The target is a carrier domain-containing protein from Weeksellaceae: MSVNEFIKNFQSQLENTDTAIEPETAYSKESYWDSLTAMVIKVMIEDEYGVDIEPEQITAFKDINELYSFIVEKKQ

The starting binder is a nanobody of 118 residues: QLQLVESGGGLVQAGGSLRLSCTASGSTYLMGWFRQGPGKEREFVASILIRGGRTYYADSVKGRFTISRDNAKNTLYLQMNSLKSEDTAVYYCAAVTRRPRGGRRSHWGKGTRVTVSS

Folding the sequences together gives this model.
């Protein structure tokens, strides 16, 4: 699995699927980020990667890189 | 436009129970409950994936709250047991729909107030 694949999965959960997402994107500070977005991302992470993570944990990561690194670590 | 109508809020003594309802006017793929306590940010409470019925809970409510859905009535429920003063909040029903061309749309109810007295 790759961060680029993760970014595509992440983008597909947003209202605007053309939203620019990069590994350094601080998603929790963007206008699309709210409690419901965090829940939708939790569902995607659990379904696609098998990792159980709470919405408040997802919100707390600095950027996509930190979130993805956590997911990779949990899958080991 | 999807409409979400909550009901069932009220005043209840600590240790008591309350059931919230939310009726949706159309199809959804994810529904949930969020709450906002006095002076706090809105926080996740529970959600349910409509297909398959998988449920998710915030740690603070696990074992006390149960989310469920009646597909025939298009109604989401939150059974709240063993209520504590910290459960006092406005409870919001939320739903996610998918657009035909991809992406999602978020919908929020106006909320129903729950007050837990000691």
């Amino acid at each position: 699995m790759s961060v680029n694949e993760f970014i595509k999965n992440f983008q597909s959960q947003l209202e605007n699927t053309d939203t620019a997402i990069e590994p350094e994107t601080a998603y929790s500070k963007e206008s699309y980020w709210d409690s419901l977005t965090a829940m939708v991302i939790k569902v995607m992470i659990e379904d696609e990667y098998g990792v159980d993570i709470e919405p408040e944990q997802i919100t707390a990561f600095k950027d996509i890189n930190e979130l993805y690194s956590f997911i990779v670590e949990k899958k080991q | 436009q999807l409409q979400l109508v909550e009901s069932g809020g009220g005043l209840v003594q600590a240790g008591g129970s309350l059931r919230l309802s939310c009726t949706a006017s159309g199809s959804t793929y994810l529904m949930g409950w969020f709450r906002q306590g006095p002076g706090k940010e809105r926080e996740f409470v529970a959600s349910i994936l409509i297909r398959g019925g998988r449920t998710y809970y915030a740690d603070s409510v696990k074992g006390r709250f149960t989310i469920s859905r009646d597909n025939a009535k298009n109604t989401l429920y939150l059974q709240m047991n063993s209520l504590k003063s910290e459960d006092t909040a406005v409870y919001y029903c939320a739903a996610v729909t998918r657009r035909p061309r991809g992406g999602r749309r978020s919908h929020w109810g106006k909320g129903t107030r729950v007050t837990v007295s000691s």

The site combines a hydrophobic helical patch on the target (Leu36, Met39, Val40, Val43) with a mostly acidic border: Glu15, Asp18 and Asp34 in loops, Glu46 and Asp47 on the helix. Numbering runs sequentially along each chain, not by an antibody scheme. Every structure here, and every verdict on whether binding rises, falls or holds, is computed rather than measured. Each mutant is built from and compared with the best design so far, the parent sequence.

What p.Ser106Lys produces is much tighter predicted binding. The binder's Ser106, late in the third variable loop (CDR3), hydrogen-bonds to target Glu15. Lysine gives that up but stays against target Leu36, forms a salt bridge with Asp34, and hydrogen-bonds to Thr37 and the Tyr32 backbone. Its long, positive side chain apparently reaches partners that serine cannot. This mutant becomes the parent sequence.

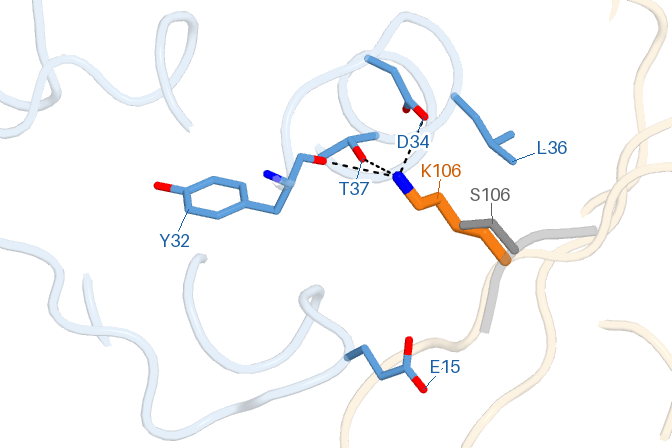
The p.Ser106Lys site, with the old side chain gray, the new one orange, and target Glu15, Tyr32, Asp34, Leu36 and Thr37 blue. Here and below, any dashes link polar atoms that lie close in one sampled model; the text counts only contacts that most of the models share.

Following p.Arg54Gln, predicted binding is reduced. Arg54, in the binder's CDR2 loop, makes a salt bridge with target Glu46, whereas neutral glutamine only grazes target Lys42, and the nanobody shifts on the helix. The positive charge probably helps anchor this edge of the interface.

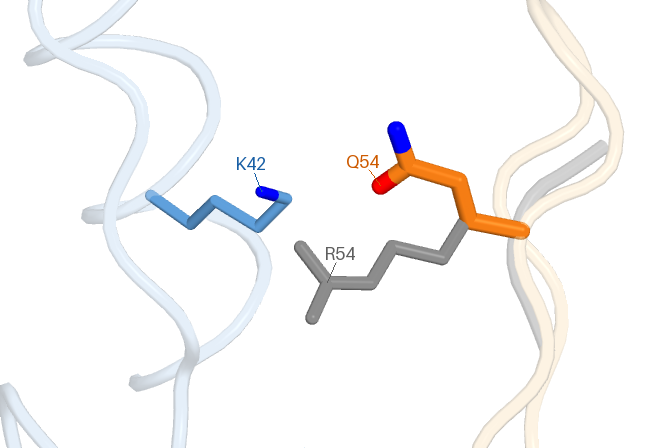
The p.Arg54Gln site near target Lys42, with the old binder overlaid on the new pose.

For the mutant combining p.Arg99Ser and p.Gly103Glu, computed affinity declines sharply. In the parent's CDR3, Arg99 rests against target Glu15 and hydrogen-bonds to its backbone, while Gly103 brushes target Ser12, Leu14 and Thr17. Neither replacement holds a contact, and the binder also loses Arg104's backbone bonds and Arg105's salt bridge to that target loop. A more negative CDR3 may suit this acidic region poorly, though the two mutations cannot be judged separately.

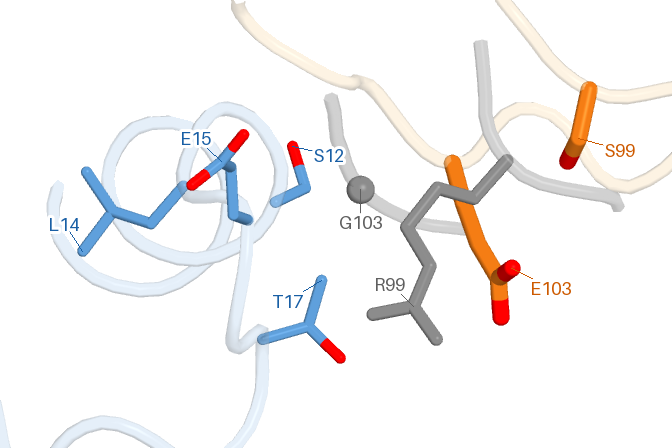
Mutations p.Arg99Ser and p.Gly103Glu, with target Ser12, Leu14, Glu15 and Thr17.

The mutant carrying p.Tyr29His and p.Gly103Ala is expected to lose a great deal of affinity. Tyr29, in the binder's CDR1, lightly touches target Val43 and Asp47; histidine has no lasting contact. Ala103 only skims target Glu15, and binder Arg99 lets go of that residue. CDR3 may need glycine's flexibility, but the histidine could equally be responsible.

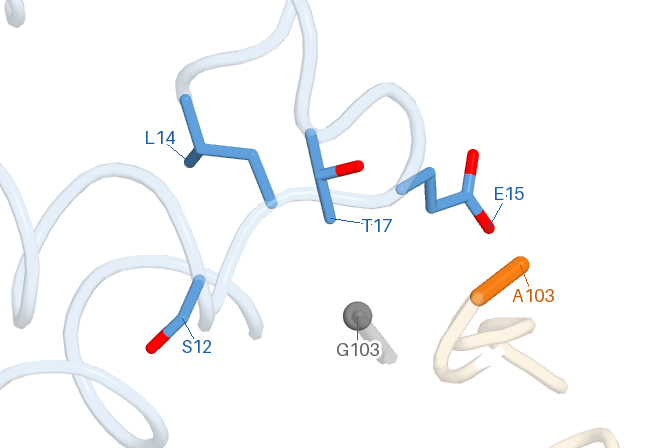
The p.Gly103Ala site, with target Ser12, Leu14, Glu15 and Thr17.

With p.Leu30Lys included, the binder is predicted to fall far short of the parent sequence. Its Leu30 sits at the fringe of target Met39, Val40 and Val43. The mutant cannot be placed reliably, so its contacts are unknown, but burying a charge beside those nonpolar side chains is plausibly costly.

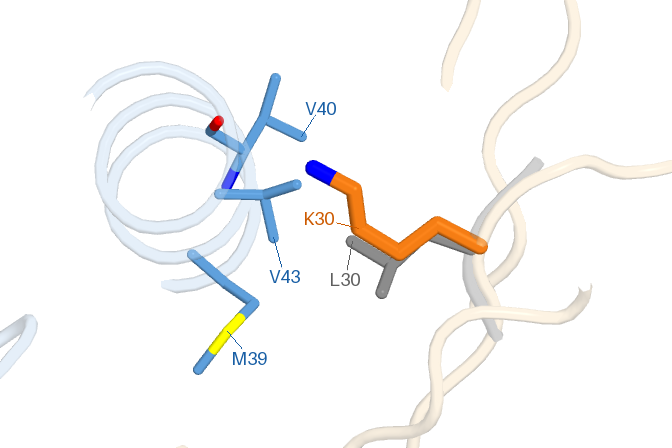
The p.Leu30Lys mutant overlaid on the parent's pose, with target Met39, Val40 and Val43.

What p.Arg104Gln brings is far weaker modelled binding. The binder's Arg104 packs against and hydrogen-bonds to target Gln13, while its backbone pairs with those of Leu14 and Glu15. Glutamine touches target Gln13 and Val40 but keeps none of these bonds, suggesting that the arginine side chain helps hold the two backbones in register.

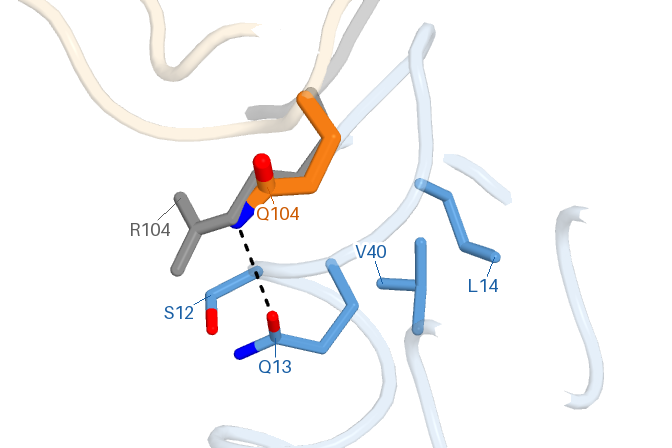
The p.Arg104Gln site, with target Ser12, Gln13, Leu14 and Val40.

After p.Arg99His, predicted binding is reduced. The binder's arginine lies against target Glu15 and bonds to its backbone, while histidine finds no stable partner. That loss need not be the cause, since the ring might also fit poorly within CDR3 itself.

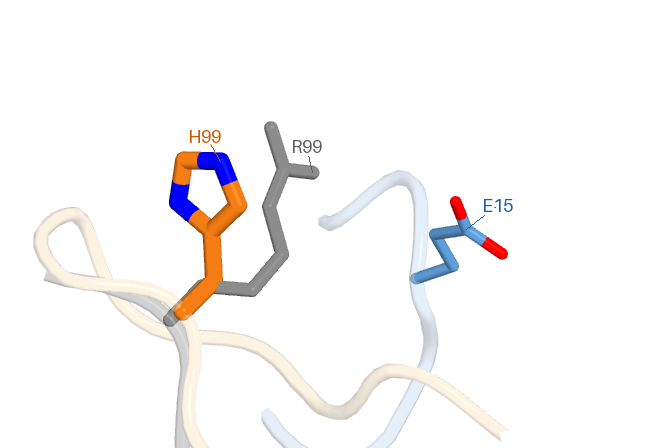
The p.Arg99His site, with target Glu15.

For the mutant pairing p.Arg54Ala with p.Arg99Thr, computed affinity drops. Neither shorter side chain stays in touch with the target, so the salt bridge to its Glu46 and the hydrogen bond to its Glu15 backbone both disappear. The result fits the earlier cost of replacing binder Arg54, although this pair alone cannot assign blame.

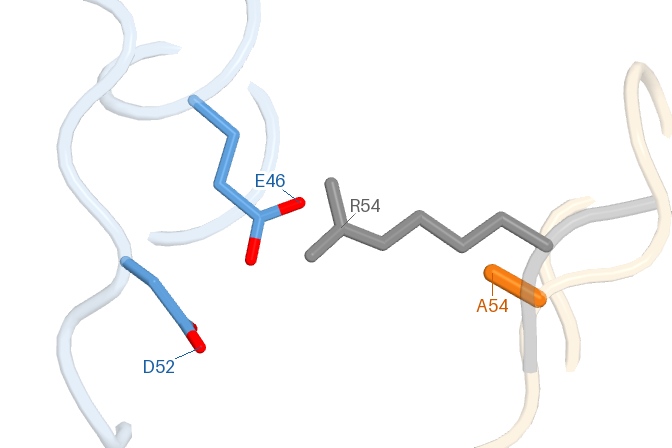
The p.Arg54Ala site, with target Glu46 and Asp52.

A mutant with p.Tyr56Asp and p.Arg99His is expected to shed much of its affinity. Binder Tyr56, just past CDR2, spreads across target Met39, Lys42, Val43 and Glu46, hydrogen-bonding to the last. Aspartate gains a salt bridge to Lys42, but abandons the other packing and puts negative charge near target Glu46 and Asp52. His99 again misses target Glu15. The drop exceeds that of p.Arg99His alone, so the aspartate probably adds its own penalty.

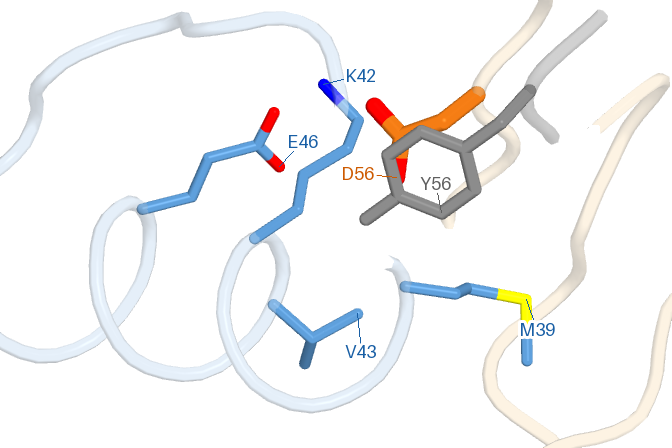
The p.Tyr56Asp site, with target Met39, Lys42, Val43 and Glu46.

As long as p.Leu30Lys and p.Tyr56Leu are both included, the binder is predicted to trail the parent sequence badly. No dependable pose emerges, leaving it unclear what replaces Tyr56's broad contact and Leu30's light one with the target helix. Since p.Leu30Lys does this alone, the result says little about leucine at position 56.

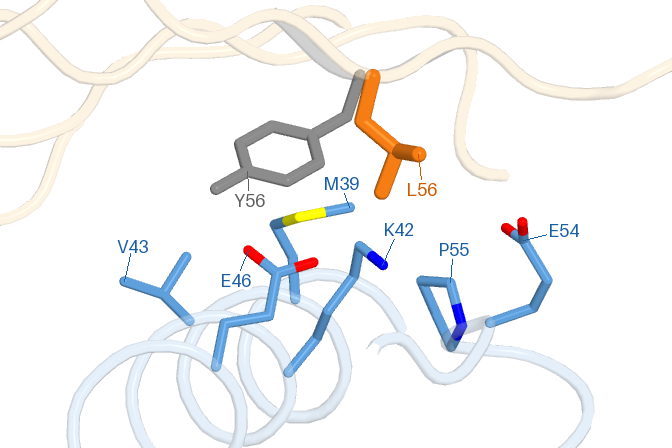
The p.Tyr56Leu site overlaid on the parent's pose, with target residues including Met39, Lys42, Val43 and Glu46.

On its own, p.Arg99Thr produces tighter predicted binding. Threonine gives up arginine's hydrogen bond to the target Glu15 backbone and scarcely reaches that residue, while binder Lys106 gains packing against target Asp34. These contacts do not really explain why threonine helps where histidine hurts. The result does point to p.Arg54Ala as the liability in the earlier pair. This mutant becomes the parent sequence.

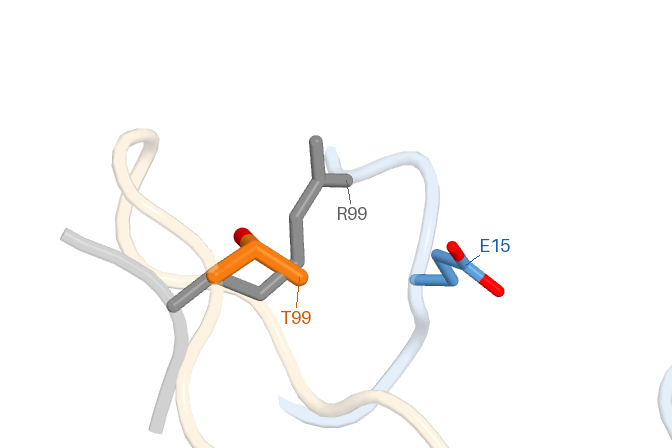
The p.Arg99Thr site, with target Glu15.

Following p.Tyr29Trp and p.Arg51Glu together, modelled binding is enhanced. Where binder Tyr29 merely grazes target Val43, the larger tryptophan ring settles on both Val40 and Val43. Binder position 51, in CDR2, has no persistent target contact before or after. Better coverage of the hydrophobic patch is a plausible explanation, but neither mutation is tested alone. Both join the parent sequence.

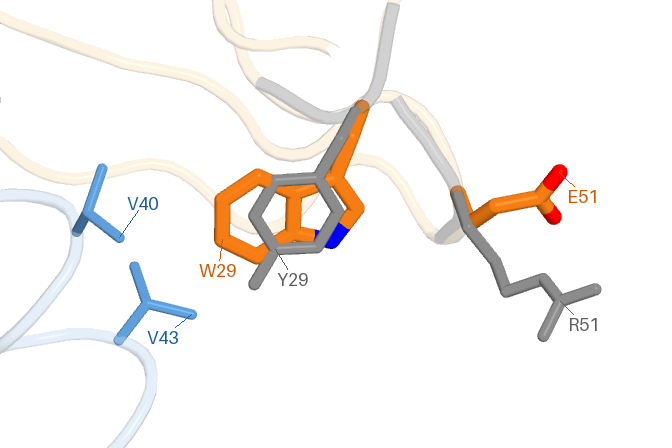
Mutations p.Tyr29Trp and p.Arg51Glu, with target Val40 and Val43.

For the mutant with p.Arg54Ser and p.Lys106Val, predicted affinity falls steeply. In the parent, Arg54 pairs with target Glu46 and Asp47, and Lys106 with target Asp34. Serine and valine cannot form salt bridges, and the mutant has no trustworthy pose, perhaps because it loses its charged anchors at both ends of the helix.

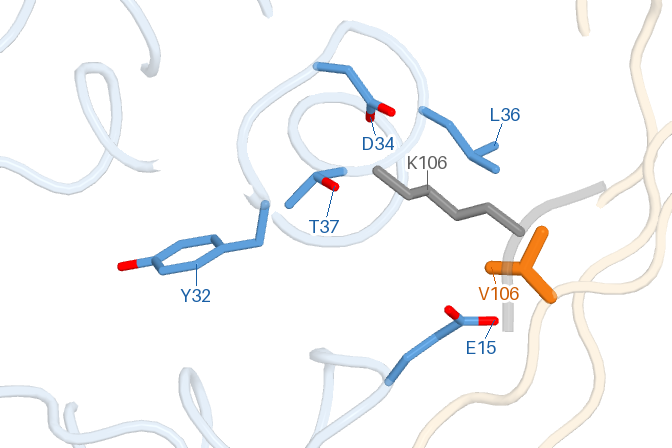
The p.Lys106Val site, with target Glu15, Tyr32, Asp34, Leu36 and Thr37.

The p.Arg105Val mutant is expected to lose affinity. At this CDR3 position, both arginine and valine lean on target Glu15, but only arginine makes a salt bridge with it. With packing preserved, the missing charge is the likely cause.

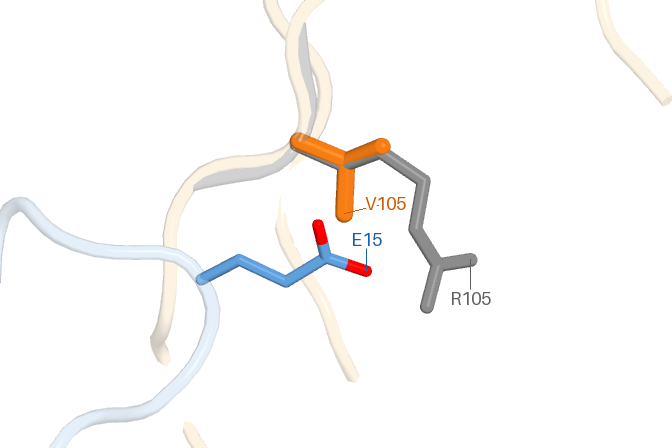
The p.Arg105Val site, with target Glu15.

With p.Leu49Phe and p.Arg54Phe in CDR2, the binder is predicted to underperform the parent sequence by a wide margin. Phe49 touches target Val43 just as leucine does. Phe54, however, offers nothing in place of the salt bridges to target Glu46 and Asp47, and binder Tyr56 loses its packing against Val43 and Glu46. Lost charge and crowding by the new rings may both contribute.

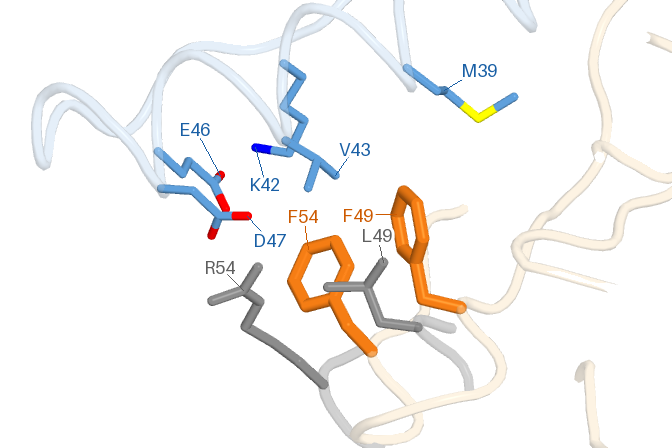
Mutations p.Leu49Phe and p.Arg54Phe, with target Met39, Lys42, Val43, Glu46 and Asp47.

What p.Tyr56Trp yields is essentially unaltered predicted binding. Like tyrosine, tryptophan covers target Met39, Lys42, Val43 and Glu46 and hydrogen-bonds to Glu46, although binder Leu49 slips off Val43. Either aromatic hydrogen-bond donor seems to serve, and the parent sequence keeps tyrosine.

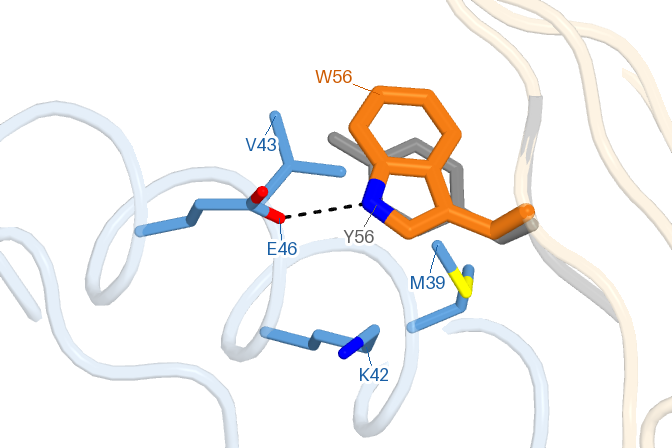
The p.Tyr56Trp site, with target Met39, Lys42, Val43 and Glu46.

Following p.Arg54Tyr, computed binding is reduced. The salt bridges to target Glu46 and Asp47 give way to a glancing touch on Glu46, and binder Tyr56 loses its own hold on that glutamate. Bulk and a hydroxyl group appear to be no substitute for positive charge.

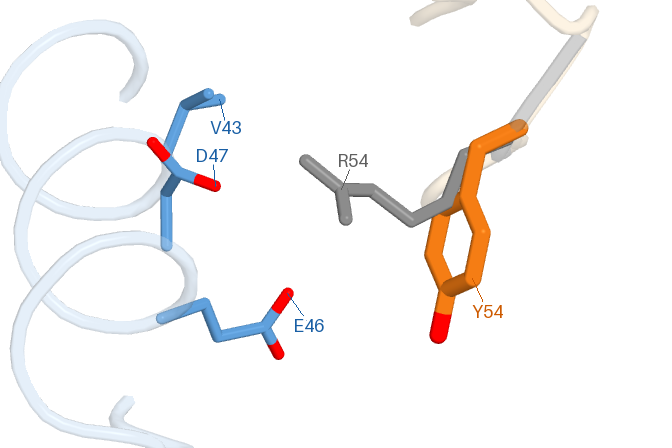
The p.Arg54Tyr site, with target Val43, Glu46 and Asp47.

The mutant combining p.Leu30Ile and p.Arg104Asn is expected to lose affinity heavily. Isoleucine packs against target Met39 and Val43, where leucine only skirts the patch, and asparagine preserves arginine's bonds to target Gln13, Leu14 and Glu15. The mutated residues' own contacts therefore do not explain the drop. Elsewhere, binder Trp29 and Leu49 lose their packing on the target valines, which could reflect either mutation.

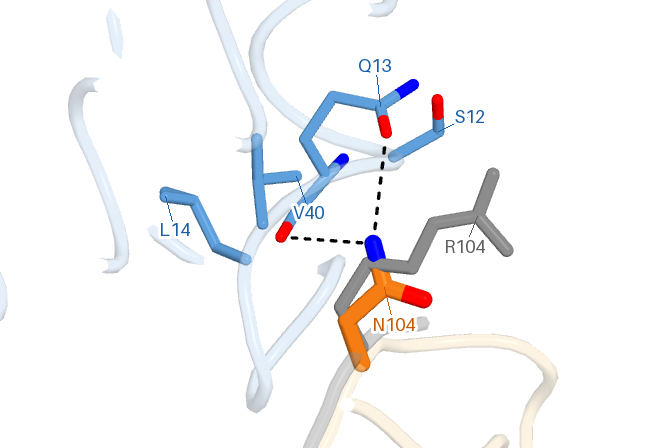
The p.Arg104Asn site, with target Ser12, Gln13, Leu14 and Val40.

The best design of the series carries p.Tyr29Trp, p.Arg51Glu, p.Arg99Thr and p.Ser106Lys. Its interface is modelled with confidence, and it is predicted to bind far better than the starting nanobody.

Its sequence is: QLQLVESGGGLVQAGGSLRLSCTASGSTWLMGWFRQGPGKEREFVASILIEGGRTYYADSVKGRFTISRDNAKNTLYLQMNSLKSEDTAVYYCAAVTRTPRGGRRKHWGKGTRVTVSS

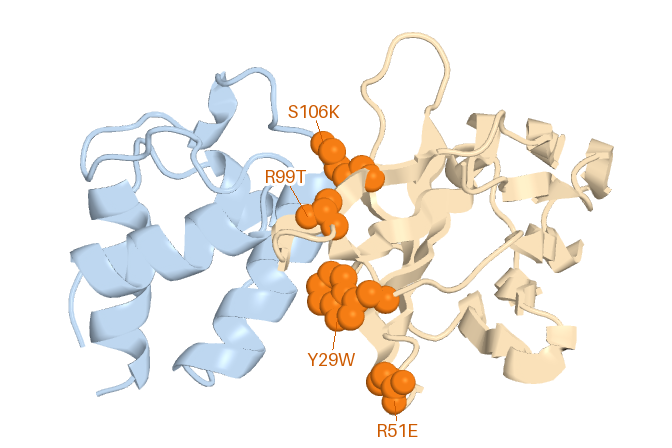
The final complex, with the target pale blue, the binder pale orange, and side chains that differ from the start as orange spheres.

Against this target, the predictions favor a hydrophobic center flanked by well-placed positive charges. The center takes an aromatic hydrogen-bond donor at binder position 56, either tyrosine or tryptophan. Binder Trp29 and Leu49 cover the target valines, while binder Phe34, Phe44, Ala94, Val96 and Trp108, none of them varied here, pack around target Leu36 and Met39.

Around that center, the favored binder residues are Lys106 for target Asp34, Arg54 for Glu46 and Asp47, Arg105 for Glu15, and Arg104 along Gln13 to Glu15. Positive charge is not needed everywhere: position 99 does best with threonine among the residues tried, and Glu51 is accommodated alongside Trp29. The predictions argue against neutralizing those favored basic residues or putting lysine at position 30 beside the hydrophobic patch. Less directly, since the evidence comes from paired mutations, they also discourage an acid at position 56 and replacing Gly103.